The target is an N-acetyltransferase domain-containing protein.

Target sequence: MTTRLIPYEQLDAKQRQQLDALEVHPQQKSYSGDIYTALHTLLKAPEPGIKGFALLADEAPVAFLLLKRPPFLPHWADPDTATLHALQVDHRVQGMGYGRACLQALPAAARQAWPEIKGLMLSVDADNQAAFNLYLKQGWVDSGEAYRGRIGYERRLALMF

Starting binder sequence: SNFLGGKDVVIELDKLIAQGDAKGIDKFLRSQGLEVDTDFERTLKDPREMFIQKTKILDQYFG

Predicted structure:
């Protein structure tokens, strides 16, 4: 099975319909949100600065994420980066390495979208050990606290180019 | 306060924004355990700024 991470705009009508049905477990929604919220953010933005990407497996979307730039950057992010948000993998196909596949493809996709960025940043709840460990294994570096979130302190991670 | 799902948060925020209910937005955020130091009375008058603040609220809500 091969995967590719592509911009939302490159999805065809069937793929967009399939993406609308992407679901995470209820417990994961507190970390990633849901597909409705991610697409609402992407499609209702009044100006550039938010880009969506879907991971296709056998041409069907299995994961989604957002990247943000100004004016949508969080206050804790370096101004020359893009921030990763709303990374979610459909719960029916979790455990197949799709989160890792997204993160492996993301730097190239991000630089193609914004050639001027110097890196990527994200915040992750320190108690979300699975996500935290995944990011570290993909070369992200813990750079301190981002902010106090709803359920605890968020760690700021960076992947600089 | 009880955690709402992502769609439910967006729907409630959009309802309050459409109503121009600055106090309602503040009360809702507190009910969800969030703090946003934003003047919603002024922000609601600028749809662009309101959307930017909404995305920051959602970032805090979901991390």
């Amino acid at each position: 099975m091969t995967t590719r991470l592509i911009p939302y705009e490159q999805l065809d009508a069937k793929q967009r319909q399939q993406l609308d049905a992407l679901e995470v477990h209820p417990q994961q929604k507190s970390y990633s949100g849901d597909i409705y919220t991610a697409l609402h953010t992407l499609l209702k933005a009044p100006e550039p600065g938010i880009k969506g990407f879907a991971l296709l497996a056998d041409e069907a979307p299995v994961a989604f994420l957002l990247l943000k730039r100004p004016p949508f950057l969080p206050h804790w992010a370096d101004p020359d980066t893009a921030t990763l948000h709303a990374l979610q993998v459909d719960h029916r196909v979790q455990g197949m390495g799709y989160g890792r596949a997204c993160l492996q493809a993301l730097p190239a996709a991000a630089r193609q979208a914004w050639p001027e960025i110097k890196g990527l940043m994200l915040s992750v709840d320190a108690d979300n050990q699975a996500a935290f460990n995944l990011y570290l294994k993909q070369g992200w570096v813990d750079s301190g606290e981002a902010y106090r979130g709803r359920i605890g302190y968020e760690r700021r991670l960076a992947l600089m180019f | 306060s009880n955690f709402l799902g992502g769609k439910d948060v967006v729907i409630e925020l959009d309802k309050l924004i459409a109503q121009g209910d600055a106090k309602g937005i503040d009360k809702f955020l507190r009910s969800q355990g969030l703090e946003v130091d934003t003047d919603f009375e002024r922000t609601l008058k600028d749809p662009r700024e309101m959307f930017i603040q909404k995305t920051k609220i959602l970032d805090q809500y979901f991390g």

All structures and effects on binding described here are computed predictions, plausible but not measured.

## Variant 1

The binder mutations F51R/K56L give a much lower predicted affinity than the starting design. In helix 4, binder F51 nestles among target T41, K44, A45, P46 and F72, while binder K56 only grazes target P71 and L73. The variant cannot be placed reliably on the target, perhaps because a charged arginine suits the largely nonpolar site around position 51 poorly.

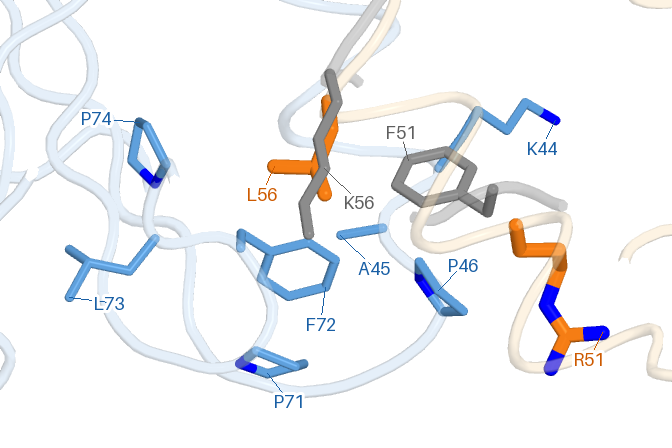
F51R/K56L near target K44, P46, P71, F72 and L73, with old side chains in gray, new ones in orange and target residues in blue. Here and below, any dashes link polar atoms that lie close in one sampled model; the text goes by what most predictions agree on, which may be fewer bonds.

## Variant 2

D14E/F51R is also predicted to bind far more weakly. Besides removing the same aromatic ring, it lengthens the helix 1 side chain that hydrogen-bonds to target H40. No dependable binding mode emerges, and the recurring F51R is the likelier cause.

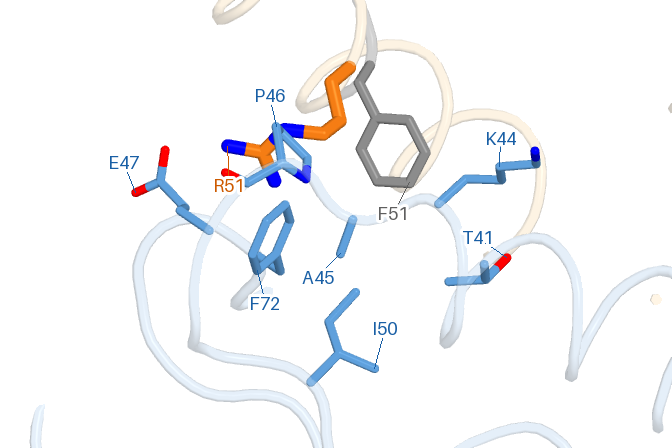
F51R, overlaid on the earlier pose, with target T41, K44, P46 and F72.

## Variant 3

At the binder's C-terminus, F62L/G63N is computed to be strongly unfavorable. Binder F62 lies against target S30, S32, G33 and T37, and G63 skims target Y31, S123 and Y147. Leucine may cover this patch of small residues less well than a flat ring, but the new pose is too uncertain to tell.

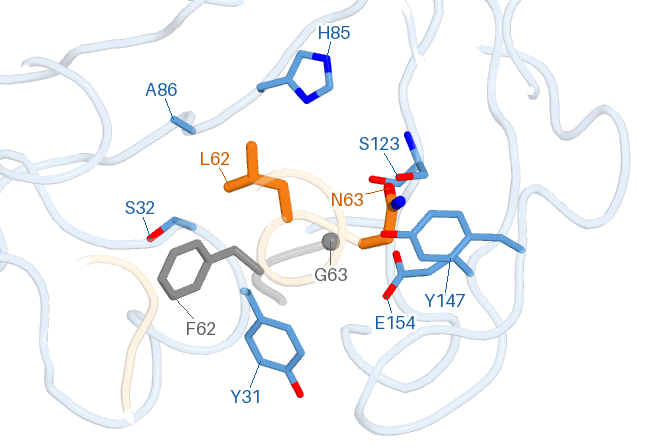
F62L/G63N, overlaid on the earlier pose, with target Y31, S32, S123 and Y147.

## Variant 4

L34Y/L58N is expected to reduce affinity sharply. The binder's loop residue L34 contacts target R150, and its helix 4 residue L58 contacts target T37. A bulkier side chain at the first position or a polar one at the second could disturb this fit, although the new contacts cannot be established.

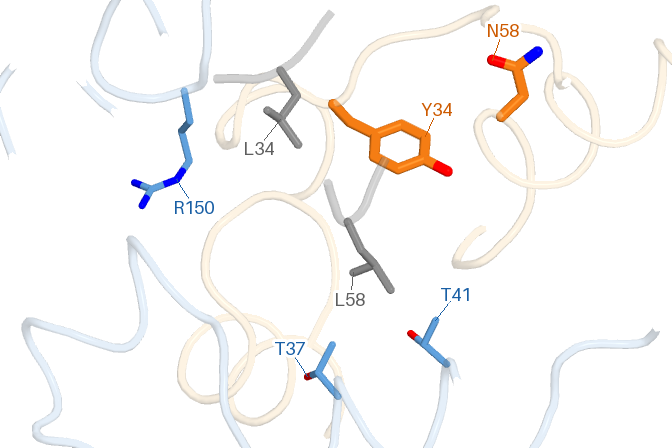
L34Y/L58N, overlaid on the earlier pose, with target T37, T41 and R150.

## Variant 5

With K7I/D14S in helix 1, predicted affinity is much lower. Binder K7 rests against target Y36 and makes a backbone hydrogen bond to target D34, while binder D14 bonds to target H40. The variant has no well-defined pose. Branched isoleucine may fit worse than flexible lysine, and serine may fall short of the histidine.

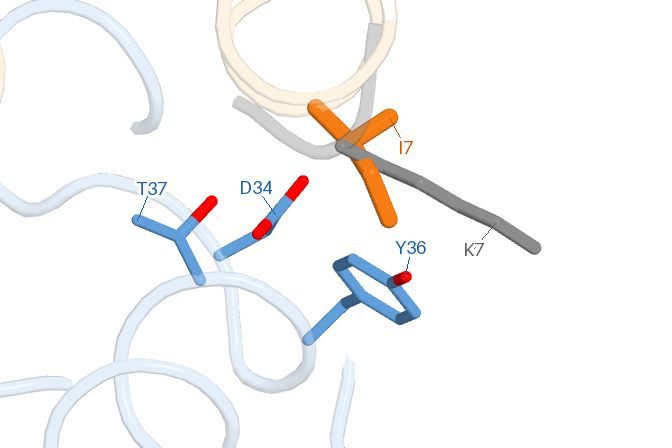
K7I, overlaid on the earlier pose, with target D34, Y36 and T37.

## Variant 6

F51R/Q60L is computed to be highly unfavorable. Binder Q60 originally touches target Y147, but the variant's placement is too doubtful to show whether leucine does so. The common thread with variants 1 and 2 is again the replacement of binder F51.

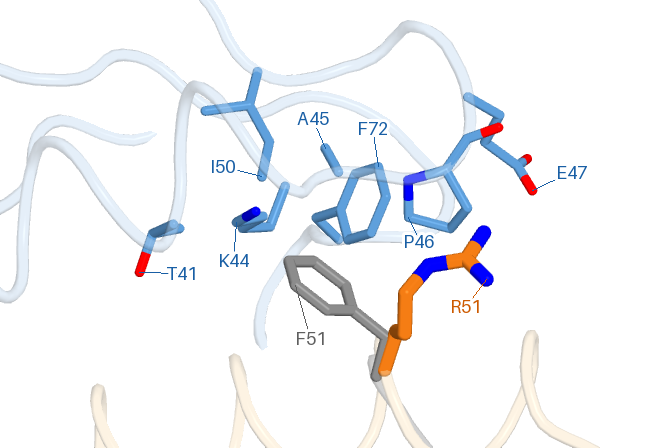
F51R, overlaid on the earlier pose, beside target A45, P46, I50 and F72.

## Variant 7

A binder carrying R48E/F51R is predicted to bind much more weakly. Binder R48 forms a salt bridge with target E47, so glutamate would probably add repulsion to the loss of the aromatic contacts. No credible complex results, and the starting design remains the current lead.

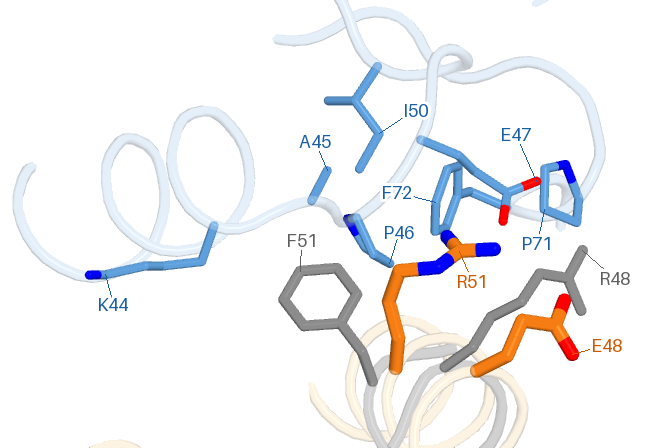
R48E/F51R, overlaid on the earlier pose, with target P46, E47 and F72.

## Variant 8

G5D/Q60R is expected to enhance affinity and becomes the current lead. Where binder G5 only brushes target D34, aspartate forms a salt bridge with target K29, despite lying near the like charge of D34. Binder R60 preserves the contact with target Y147, while binder L58 loses its contact with target T37. The salt bridge may explain the gain, but neither mutation is tested alone.

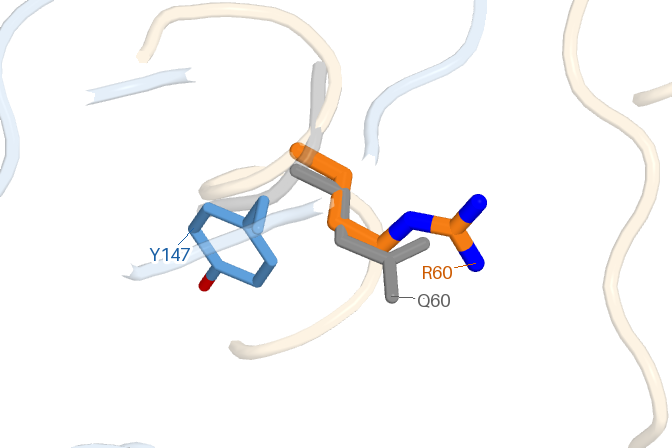
Q60R beside target Y147.

## Variant 9

Predicted affinity is far lower for K7L/D59E than for the current lead. Binder D59 forms a salt bridge with target K68 and lies against target H85, a geometry that the longer glutamate may spoil despite its identical charge. K7L also puts the contacts with target D34 and Y36 at risk. The variant cannot be positioned with confidence, and either mutation could be responsible.

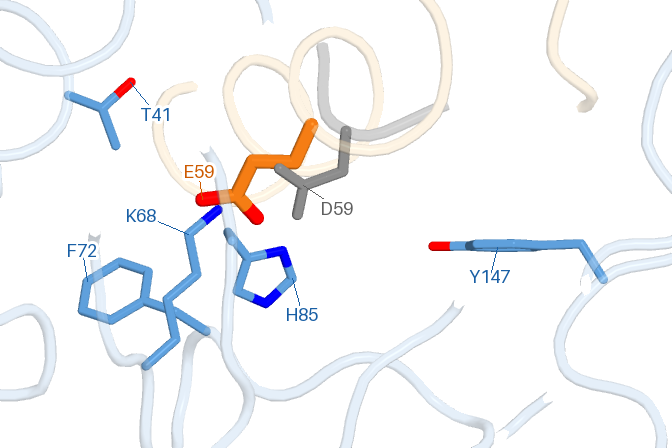
D59E, overlaid on the earlier pose, with target K68, F72 and H85.

## Variant 10

K7I/G63Y is computed to be very unfavorable. Unlike the loosely engaged glycine, binder Y63 presses against target S32, H85 and A86 and hydrogen-bonds to the backbone of target A38. However, binder I7 touches target D34 without the former hydrogen bond or the contact with target Y36, and binder G6 loses its backbone bond to target T37. Losses around the start of helix 1 may outweigh the added contacts.

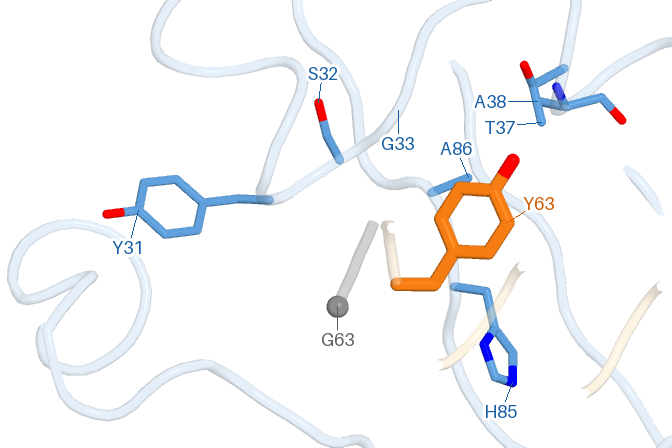
G63Y among target S32, A38, H85 and A86.

## Variant 11

D5A/Y61F is predicted to bind more tightly and takes over as the current lead, retaining R60. Binder A5 trades the salt bridge with target K29 for simple packing and removes the like charge near target D34. Binder F61 meets target R150, whereas Y61 in the previous lead only skirts target S30. Binder L4 also gains a backbone hydrogen bond to target R150, and binder F62 regains target S32. Reduced repulsion, better aromatic packing or both may contribute.

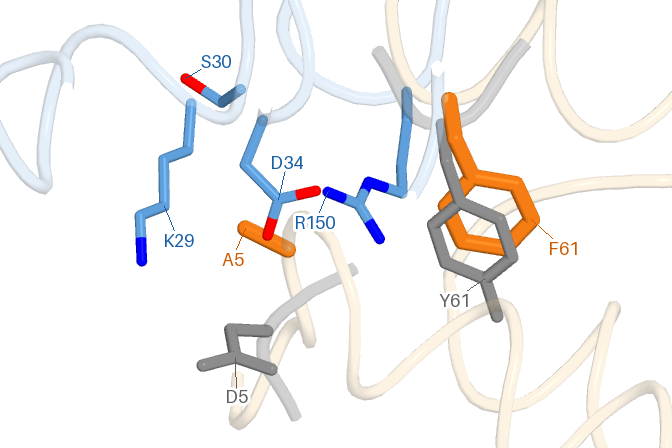
D5A/Y61F with target K29, S30, D34 and R150.

## Variant 12

K7I/L34V is expected to reduce affinity greatly. The binder's original contacts, from K7 to target D34 and Y36 and from L34 to target R150, give way to an uncertain arrangement. Valine may be too short to reach the arginine, though the outcome also matches each earlier replacement of binder K7.

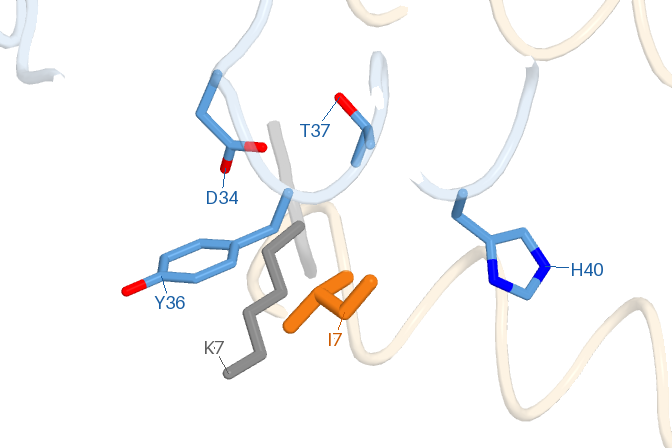
K7I with target D34, Y36, T37 and H40.

## Variant 13

For Q32M/K54Y, predicted affinity is lower. Binder Y54 keeps lysine's hydrogen bond to target H40 and adds packing there, while binder F51 and L58 gain contacts with target I50 and T37, respectively. Binder M32, however, lacks glutamine's hydrogen bond to target R150, which also loses its contacts with binder F3, L4 and L34. Release of this arginine plausibly costs more than helix 4 gains.

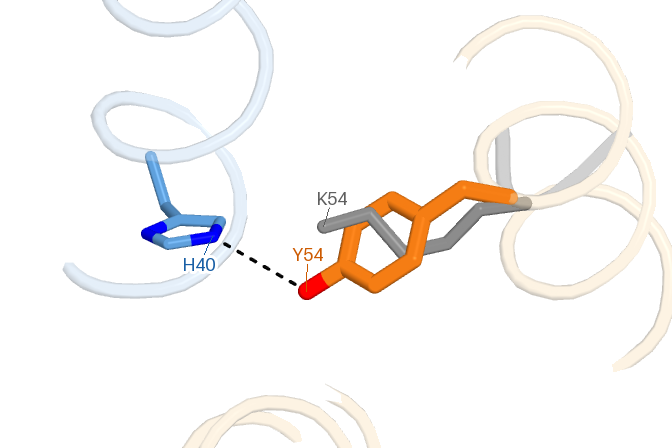
K54Y beside target H40.

## Variant 14

L4E/V10S leaves predicted affinity about the same and is not carried forward. Binder position 4 loses its backbone bond to target R150, and position 10 no longer touches target Y36, T37 and H40. The pose shifts, separating binder F3 from target R150 and breaking the backbone bonds of binder G6 and K7. New contacts, from binder N2 to target S30 and from binder F3 to target K29 and G33, may compensate.

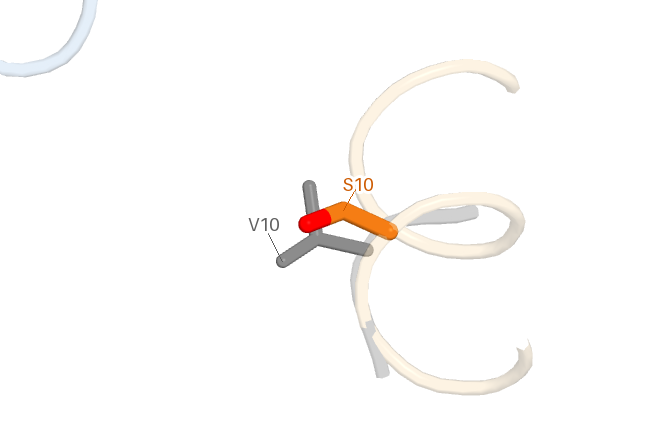
V10S, with the old binder overlaid on the new pose and no target residue near enough to draw.

## Variant 15

T55V/G63K is computed to be favorable and becomes the current lead. Both original residues make only glancing contact. Binder V55, with a methyl in place of threonine's hydroxyl, now fits against target T41, K68 and F72. Binder K63 forms main-chain hydrogen bonds with target Y31 and A86, lies along target S123 and E154, and makes a salt bridge with the latter.

Elsewhere, binder F3 moves from target R150 to I151, binder Q32 replaces L4 in making a backbone bond to target R150, and binder R60 leaves target Y147. The gain could come from nonpolar packing, the anchored C-terminus or both.

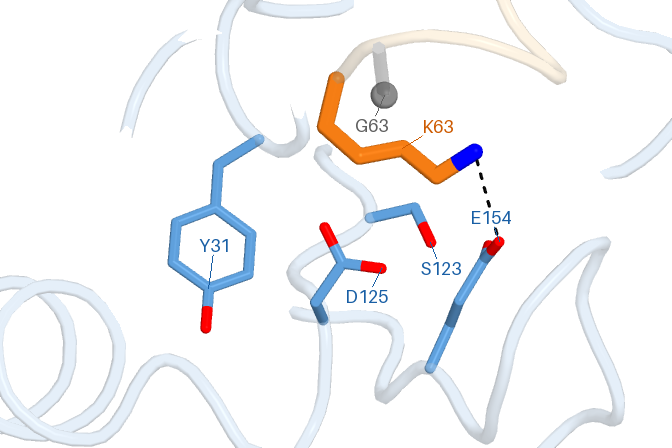
G63K with target Y31, S123, D125 and E154.

## Variant 16

F51E/F61H is predicted to bind far more weakly than the current lead. Of phenylalanine's partners, binder E51 retains only target P46, and binder H61 abandons target R150 to graze S30. Binder F3, Q32 and L34 also lose their hold on target R150 and I151. A new hydrogen bond from binder K56 to the backbone of target P71 apparently cannot offset these losses.

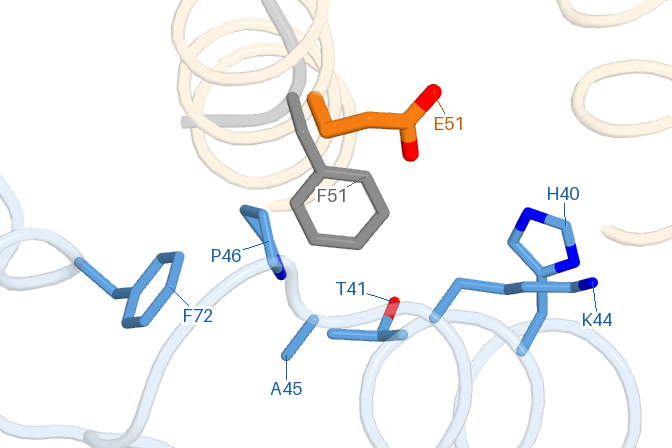
F51E with target T41, K44, A45, P46 and F72.

## Final design and target preferences

The best design is variant 15, which carries G5A/T55V/Q60R/Y61F/G63K relative to the start. Its predicted affinity is much higher than the starting design's, and its interface is modelled with confidence.

Final binder sequence: SNFLAGKDVVIELDKLIAQGDAKGIDKFLRSQGLEVDTDFERTLKDPREMFIQKVKILDRFFK

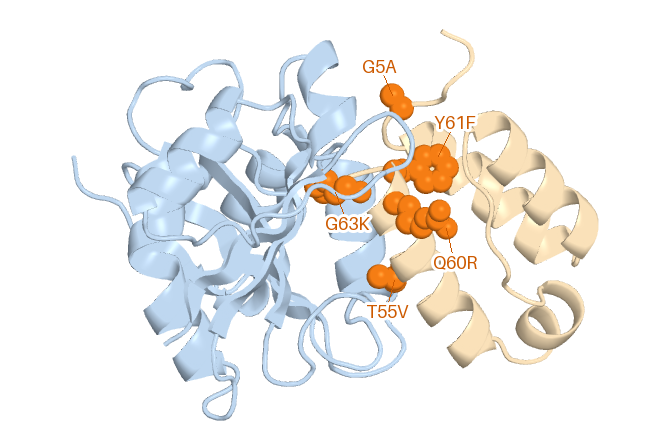
The final complex, with the target in pale blue, the binder in pale orange and side chains that differ from the start as orange spheres.

Because mutations are always paired, preferences at single positions are inferences. The predictions favor a nonpolar face on binder helix 4, with F51, I52 and V55 covering the target surface around T41, P46, P71 and F72. They favor phenylalanine at binder positions 61 and 62, against target R150 and the S32, G33 and T37 patch, respectively. Complementary charges surround this core: binder R48, D59 and K63 pair with target E47, K68 and E154. Binder K7 appears important near target D34 and Y36, as do binder Q32 and L34 at target R150, while the polar binder residues D14 and K54 hydrogen-bond to target H40.

Binder positions 4 and 10 tolerate a joint polar substitution, and position 5 needs no charge. The predictions disfavor variants that put either charge at binder position 51, replace K7 with an aliphatic residue, or gain local contacts while loosening the binder's hold on target R150 through Q32 and L34.